# A nanobody at the strands and loops of a DUF5753 protein

The target, a DUF5753 domain-containing protein from Streptosporangiaceae: MDIRRTTVPGSGIIHHYDTRQGDHVGVMVFDDGRRALMIYDGGDADVPSHVVDLDGDEADWVAELLHSRSLADRLSAVERRLAQLIGRRS

The starting nanobody: QVQLVESGGGLVQAGGSLRLSCAASGRTSYRHPAGWFRQAPGKEREFVAAILIIFGKTYYADSVKGRFTISRDNAKNTVYLQMNSLKPEDTAVYYCAASLRYARYPKSEEDFDYWGQGTQVTVSS

Structure prediction before any mutation:
């Protein structure tokens, strides 16, 4: 999976991903915290075929669904690793 | 809801230049097309130029390619049309247009939901 970034002056950054199945997806991160999802269909590499605008809370909800592990599980893993690091220093 | 205000029209001699401005207000945090159309007396309104605000991609009618340049200033929510080498046949009312809906190839009136009141451009021979 290849990751590229395009800066949009005054607005934010577009993060480009090519999946292993050959899909090209863009995620726009605006300076004000909003997000947009973009699909590129290969017809014009400069512009997406579709744009889905997401408010911050909508983006958070979609992100949680896309995550393979819940926020709670990720926090628990970090807590376990921190405990290991503190124990090794003793 | 978007409000559009054009400025910069006027009278100019053939071969001259004008720069039109279109300031947007209201709900303007968008990435969707903005553009210019024109209507001469007795004719249908026709596409002149458009820009996809976020991507910077531009589109022009064949009759203005190489003479007109559309650009944007996202910090000011303003779109510009620089018109060079003006001809009498460029005489028209110029309308700014914009949409909150994304269109990849925004060349038709249907691609735009919001319109300004228009500004007169007159090119004397």

The target site combines hydrophobic residues, including Ile14, Met28, Phe30, Met38, Val47 and Pro48, with acidic ones such as Asp41, Asp44, Asp46 and Asp53. All three nanobody CDR loops reach it. Numbering is sequential along each chain, without an antibody scheme.

Every structure and binding outcome here is a computational estimate, and none has been measured. Each variant is built on and compared with the template, the best design so far. Swaps are always in the nanobody.

## The hydrophobic patch and its borders

Ser29 grazes target Arg34, while Phe55 packs against target Ile14, Met38, Val47 and Pro48. Is p.Ser29Tyr/p.Phe55Tyr predicted to strengthen or weaken binding?

Result: Predicted to weaken it. Tyr55 keeps the same partners, and Tyr29 finds no steady one. The added hydroxyl may suit a greasy patch poorly, but the contacts show no clear cause.

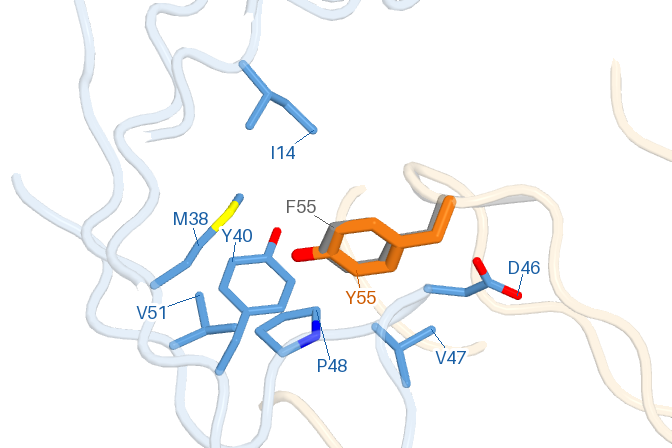
The p.Phe55Tyr swap by target Ile14, Met38, Val47 and Pro48, with the old side chain gray, the new one orange and target residues blue. Each close-up shows one of several predicted models, with close polar atoms joined by dashes; the discussion ignores those that don't recur across predictions.

Phe55 covers that patch, and Tyr102 packs on target Pro48 and Val51 while hydrogen bonding to the Pro48 backbone. Is p.Phe55Pro/p.Tyr102Asp a predicted gain in affinity?

Result: No, predicted affinity drops sharply. No reliable bound structure emerges. Losing both aromatic rings probably strips away much of the packing.

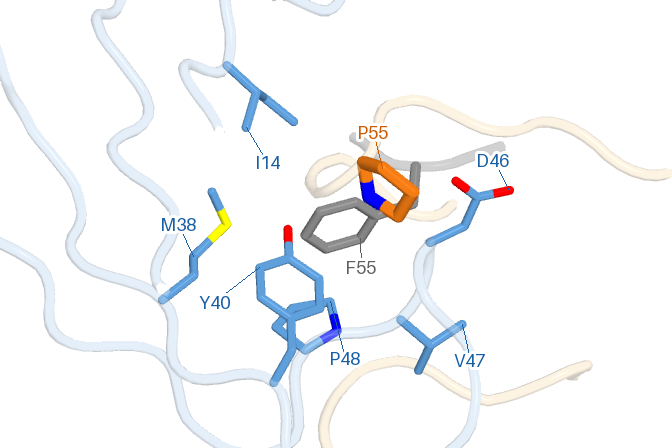
The p.Phe55Pro swap near target Ile14, Met38, Val47 and Pro48.

Tyr59 brushes target Val47. Arg104 forms a salt bridge with target Asp41 and lies against Val47 and Ser49. Would p.Tyr59Pro/p.Arg104Tyr outcompete the template?

Result: No, it is expected to lose badly. The model cannot place it confidently. Tyrosine cannot make the salt bridge, and proline may distort the strand following the CDR2 turn.

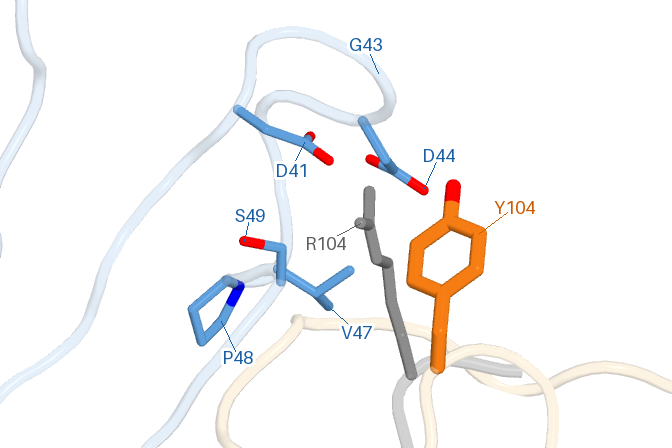
The p.Arg104Tyr swap, overlaid on the template's pose, with target Asp41, Val47 and Ser49.

## The charged edges

Ser29 and Tyr105 make only glancing contact, with target Arg34 and Asp44 respectively. Does p.Ser29Asp/p.Tyr105Ile strengthen or weaken predicted binding?

Result: Predicted to weaken it greatly. The binding mode becomes uncertain, which such light contacts do not explain. Either residue might help shape its loop.

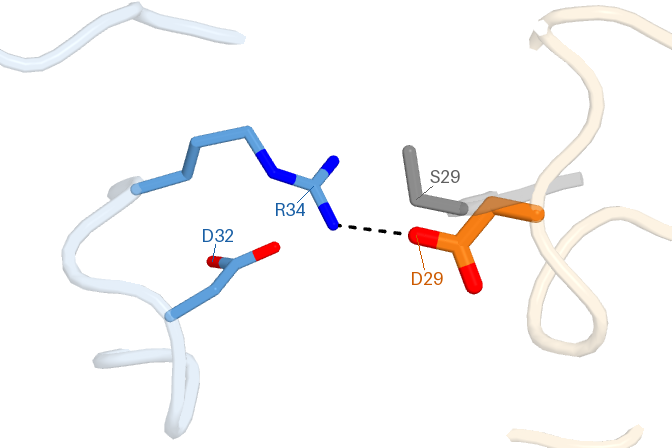
The p.Ser29Asp swap near target Asp32 and Arg34.

Ser29 sits at the rim by target Arg34, whereas Tyr102 rests on target Pro48 and Val51. Does p.Ser29Gln/p.Tyr102Leu raise computed affinity?

Result: No, computed affinity falls steeply. There is no dependable pose. Leucine is hydrophobic, but its side chain cannot hydrogen bond and probably covers less of this surface.

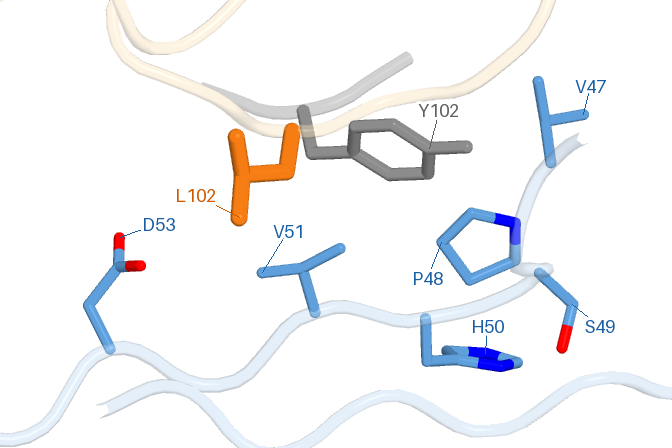
The p.Tyr102Leu swap, overlaid on the template's pose, along target Val47 to Val51.

Lys57 pairs with target Asp44 and Asp46 and leans on Val47, while Tyr105 skims Asp44. Would p.Lys57Glu/p.Tyr105Arg beat the template?

Result: No, it is predicted to fall far behind. No convincing complex forms in the model. Glutamate is likely repelled by the acidic loop, and a new arginine does not rescue the variant.

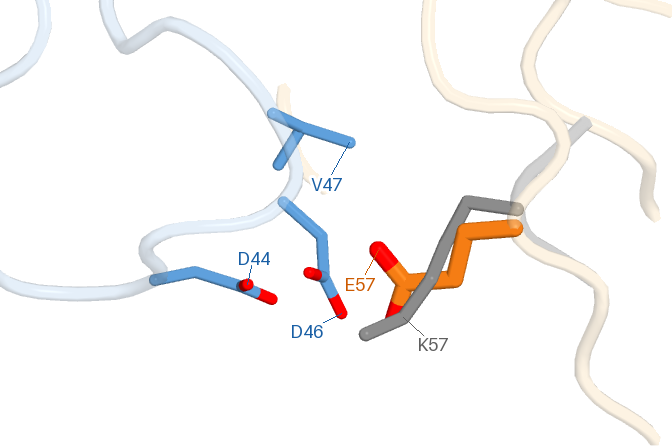
The p.Lys57Glu swap, overlaid on the template's pose, facing target Asp44, Asp46 and Val47.

Tyr30 has no steady partner. Arg31 packs on target Phe30 and forms a salt bridge with Asp53, but sits near the like-charged Arg34. Is p.Tyr30Arg/p.Arg31Ile predicted to tighten or loosen binding?

Result: Predicted to tighten it, and this variant becomes the template. Arg30 pairs with target Asp55 and packs on Arg34 despite their shared charge, while Ile31 has no lasting contact. The Ser29 backbone now hydrogen bonds to target Arg34, and Tyr102 reaches target His50. Moving the charge may let the loop seat better, though neither swap is tested alone.

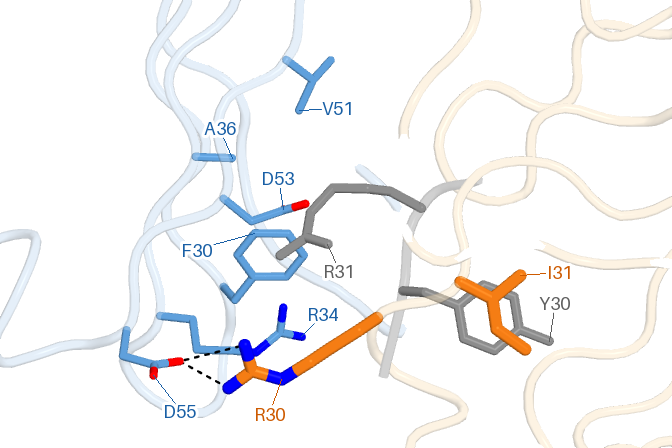
The p.Tyr30Arg/p.Arg31Ile swaps with target Phe30, Arg34, Asp53 and Asp55.

## From target Asp41 to Asp53

His32 packs on target Val51 and Asp53 and hydrogen bonds to the latter. Arg104 holds target Asp41. Is p.His32Arg/p.Arg104His a predicted gain in affinity?

Result: No, predicted affinity is much lower. The pose is unresolved. Histidine is short and mostly neutral, so it probably cannot hold Asp41, and arginine may crowd position 32.

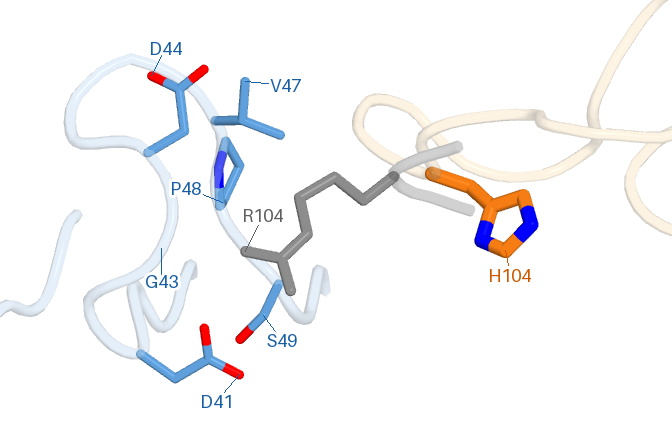
The p.Arg104His swap near target Asp41, Val47 and Ser49.

Ser29 bonds through its backbone to target Arg34, and Tyr102 lies along target Pro48 to Val51. Would p.Ser29Gln/p.Tyr102Met outcompete the template?

Result: No, it is expected to lose by a wide margin. Gln29 has no steady contact, and Met102 keeps only target Val51. Phe55 also loses target Val47, and Lys57 loses target Asp46. A flexible chain seems a poor substitute for the ring, although Gln29 accompanies both methionine and leucine and may share the blame.

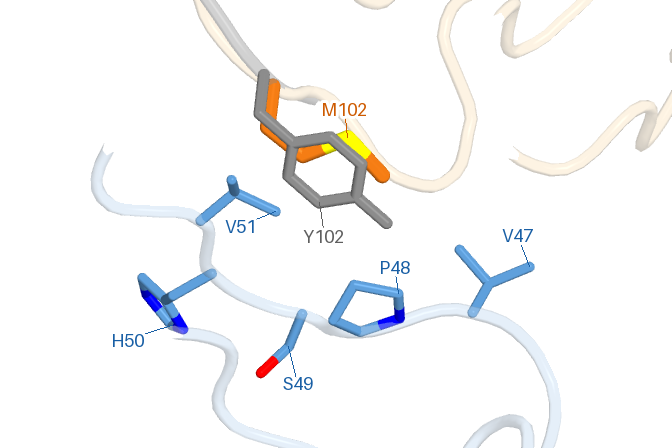
The p.Tyr102Met swap along target Val47 to Val51.

His32 hydrogen bonds to target Asp53, and Lys57 pairs with target Asp44 and Asp46. Does p.His32Asn/p.Lys57Tyr strengthen or weaken modelled binding?

Result: Predicted to weaken it severely. No trustworthy arrangement appears. Tyrosine gives up the charge that suits the acidic loop, and asparagine may pack less well than histidine.

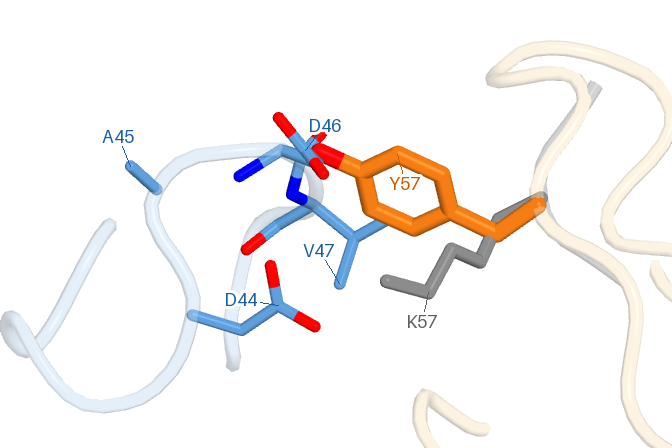
The p.Lys57Tyr swap, overlaid on the template's pose, near target Asp44, Asp46 and Val47.

Leu52 rests on target Val47, and Leu100 just reaches target Asp53. Does p.Leu52Asn/p.Leu100Phe improve computed affinity?

Result: No, computed affinity is far poorer. The nanobody's placement is uncertain. Polar asparagine is a doubtful partner for valine, and phenylalanine may be too bulky at 100.

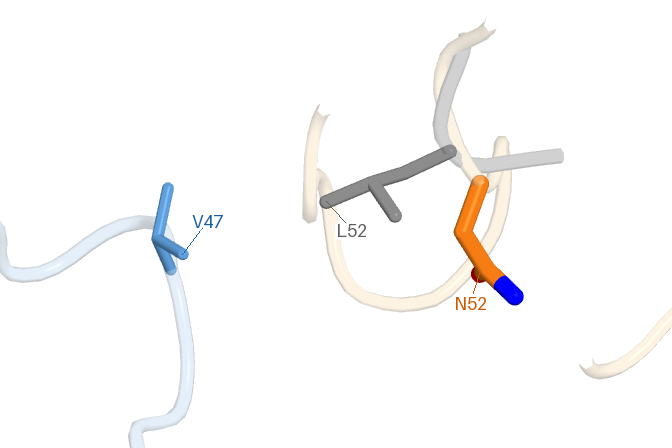
The p.Leu52Asn swap beside target Val47.

Tyr102 spans target Pro48 to Val51, while Arg104 contacts target Asp41, Val47 and Ser49. Would p.Tyr102Trp/p.Arg104Tyr displace the template?

Result: No, it is predicted to lose. Trp102 packs broadly and hydrogen bonds to the backbones of target Pro48 and Ser49, and Tyr104 packs on Val47 to Ser49. However, the Asp41 salt bridge disappears, along with contacts from His32, Leu52 and Lys57 to target Val51, Val47 and Asp46 respectively. Extra aromatic surface apparently does not cover those losses.

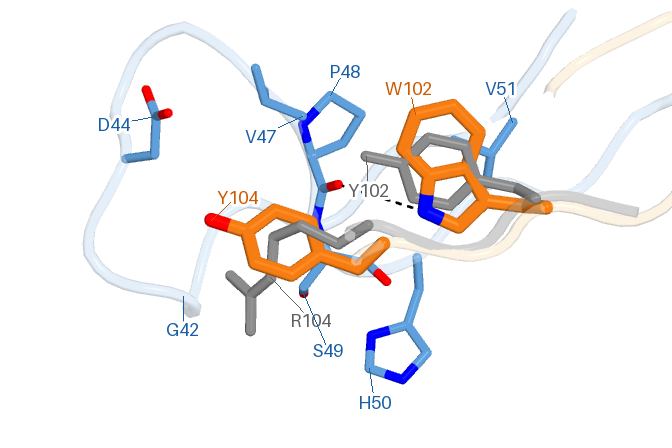
The p.Tyr102Trp/p.Arg104Tyr swaps with target Asp44 and Val47 to Val51.

## CDR2 and the neighboring loops

Ile54 packs on target Met28 and Phe30, and Lys57 engages target Asp44, Asp46 and Val47. Is p.Ile54Ala/p.Lys57Thr predicted to strengthen or weaken binding?

Result: Predicted to weaken it greatly. The nanobody shifts. Ala54 keeps target Phe30 and gains a backbone hydrogen bond to Ser11, while Thr57 only grazes Val47. Leu52 and Phe55 leave target Val47, and Tyr102 leaves target His50. Losing both bulk and charge probably unseats CDR2.

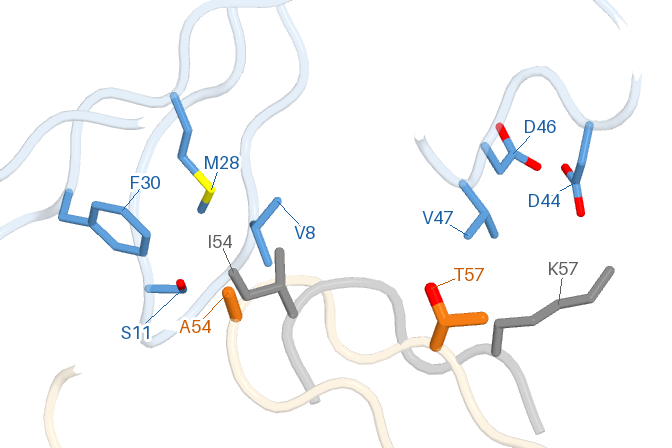
The p.Ile54Ala/p.Lys57Thr swaps with target Ser11, Met28, Phe30, Asp44, Asp46 and Val47.

Neither Pro33 in CDR1 nor Asp113 in CDR3 touches the target consistently. Is p.Pro33Val/p.Asp113Ser a predicted gain in affinity?

Result: Yes, predicted affinity improves, and this variant becomes the template. The contacts do not explain it: neither new residue has a steady partner, His32 loses target Val51, and Lys57 loses target Asp46. Altered loop shape, or less negative charge near an acidic target, might help.

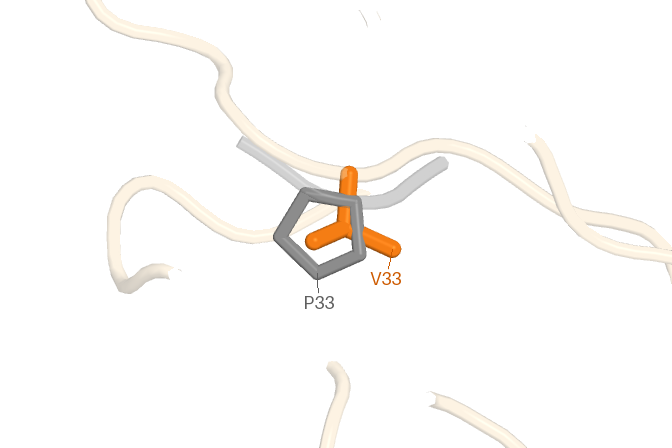
The p.Pro33Val swap, with no target residue close enough to draw.

Tyr102 still lines target Pro48 to Val51, and Arg104 still pairs with target Asp41. Would p.Tyr102Trp/p.Arg104Pro outcompete the template?

Result: No, it is expected to lose. Trp102 again packs widely and bonds to the target backbone, but Pro104 only skims target Val47 to Ser49, and Phe55 loses Val47. Both tryptophan variants lack the Asp41 salt bridge, a plausible shared cause that leaves tryptophan's own value open.

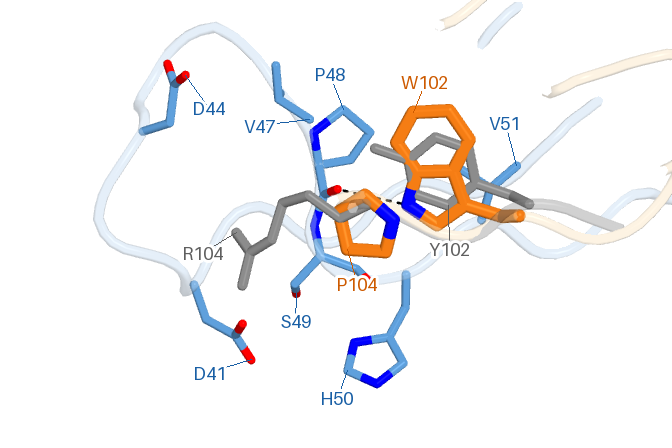
The p.Tyr102Trp/p.Arg104Pro swaps with target Asp41 and Val47 to Val51.

Phe55 covers target Ile14, Met38, Val47 and Pro48, while Leu100 brushes target Asp53. Does p.Phe55Val/p.Leu100Ile strengthen or weaken predicted binding?

Result: Predicted to weaken it. Val55 keeps only target Pro48, and Ile100 remains marginal. Ile54 trades target Val8 for Ile14, and Asn74 picks up target Gly10 and Ser11, but Arg30 and Leu52 stop packing on target Arg34 and Val47. Valine seems too small for the patch.

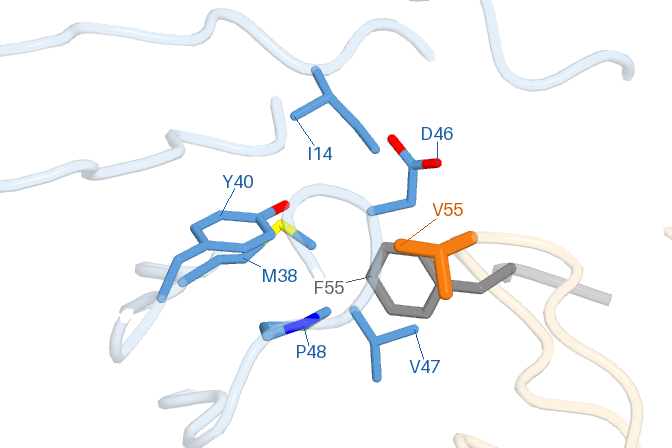
The p.Phe55Val swap by target Ile14, Met38, Val47 and Pro48.

## What the target wants

The best design carries p.Tyr30Arg/p.Arg31Ile/p.Pro33Val/p.Asp113Ser. It is predicted to bind far better than the starting nanobody, with moderate confidence in its modelled interface.

Its sequence: QVQLVESGGGLVQAGGSLRLSCAASGRTSRIHVAGWFRQAPGKEREFVAAILIIFGKTYYADSVKGRFTISRDNAKNTVYLQMNSLKPEDTAVYYCAASLRYARYPKSEEDFSYWGQGTQVTVSS

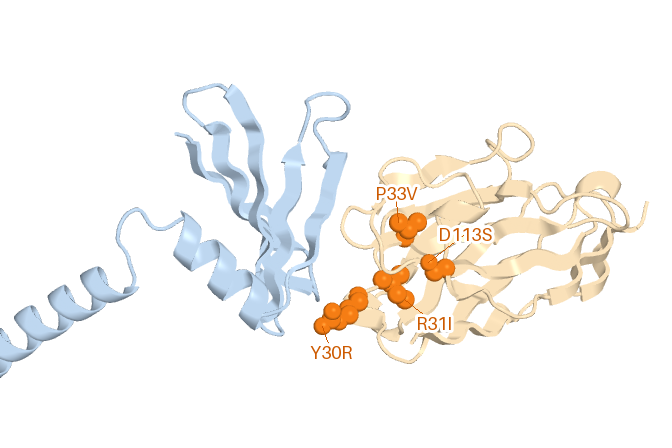
The final complex, with the target pale blue, the nanobody pale orange and side chains that differ from the start as orange spheres.

Because the swaps come in pairs, lessons about single positions are inferences. The predictions favor a hydrophobic CDR2: Leu52 on target Val47, Ile54 on target Val8, Met28 and Phe30, and Phe55 across target Ile14, Met38, Val47 and Pro48. They also favor an aromatic hydrogen bond donor at 102, lying along target Pro48 to Val51.

Around this core, they favor positive side chains, with Arg30, Lys57 and Arg104 meeting target Asp55, Asp44 and Asp41 respectively. His32 supplies a hydrogen bond to target Asp53, and Ser29 is worth keeping beside target Arg34. Away from the contacts, Val33 and Ser113 are favored together.

The predictions argue against shrinking or adding polarity to the CDR2 hydrophobes, giving up the ring at 102, and removing the positive charge at 57 or 104.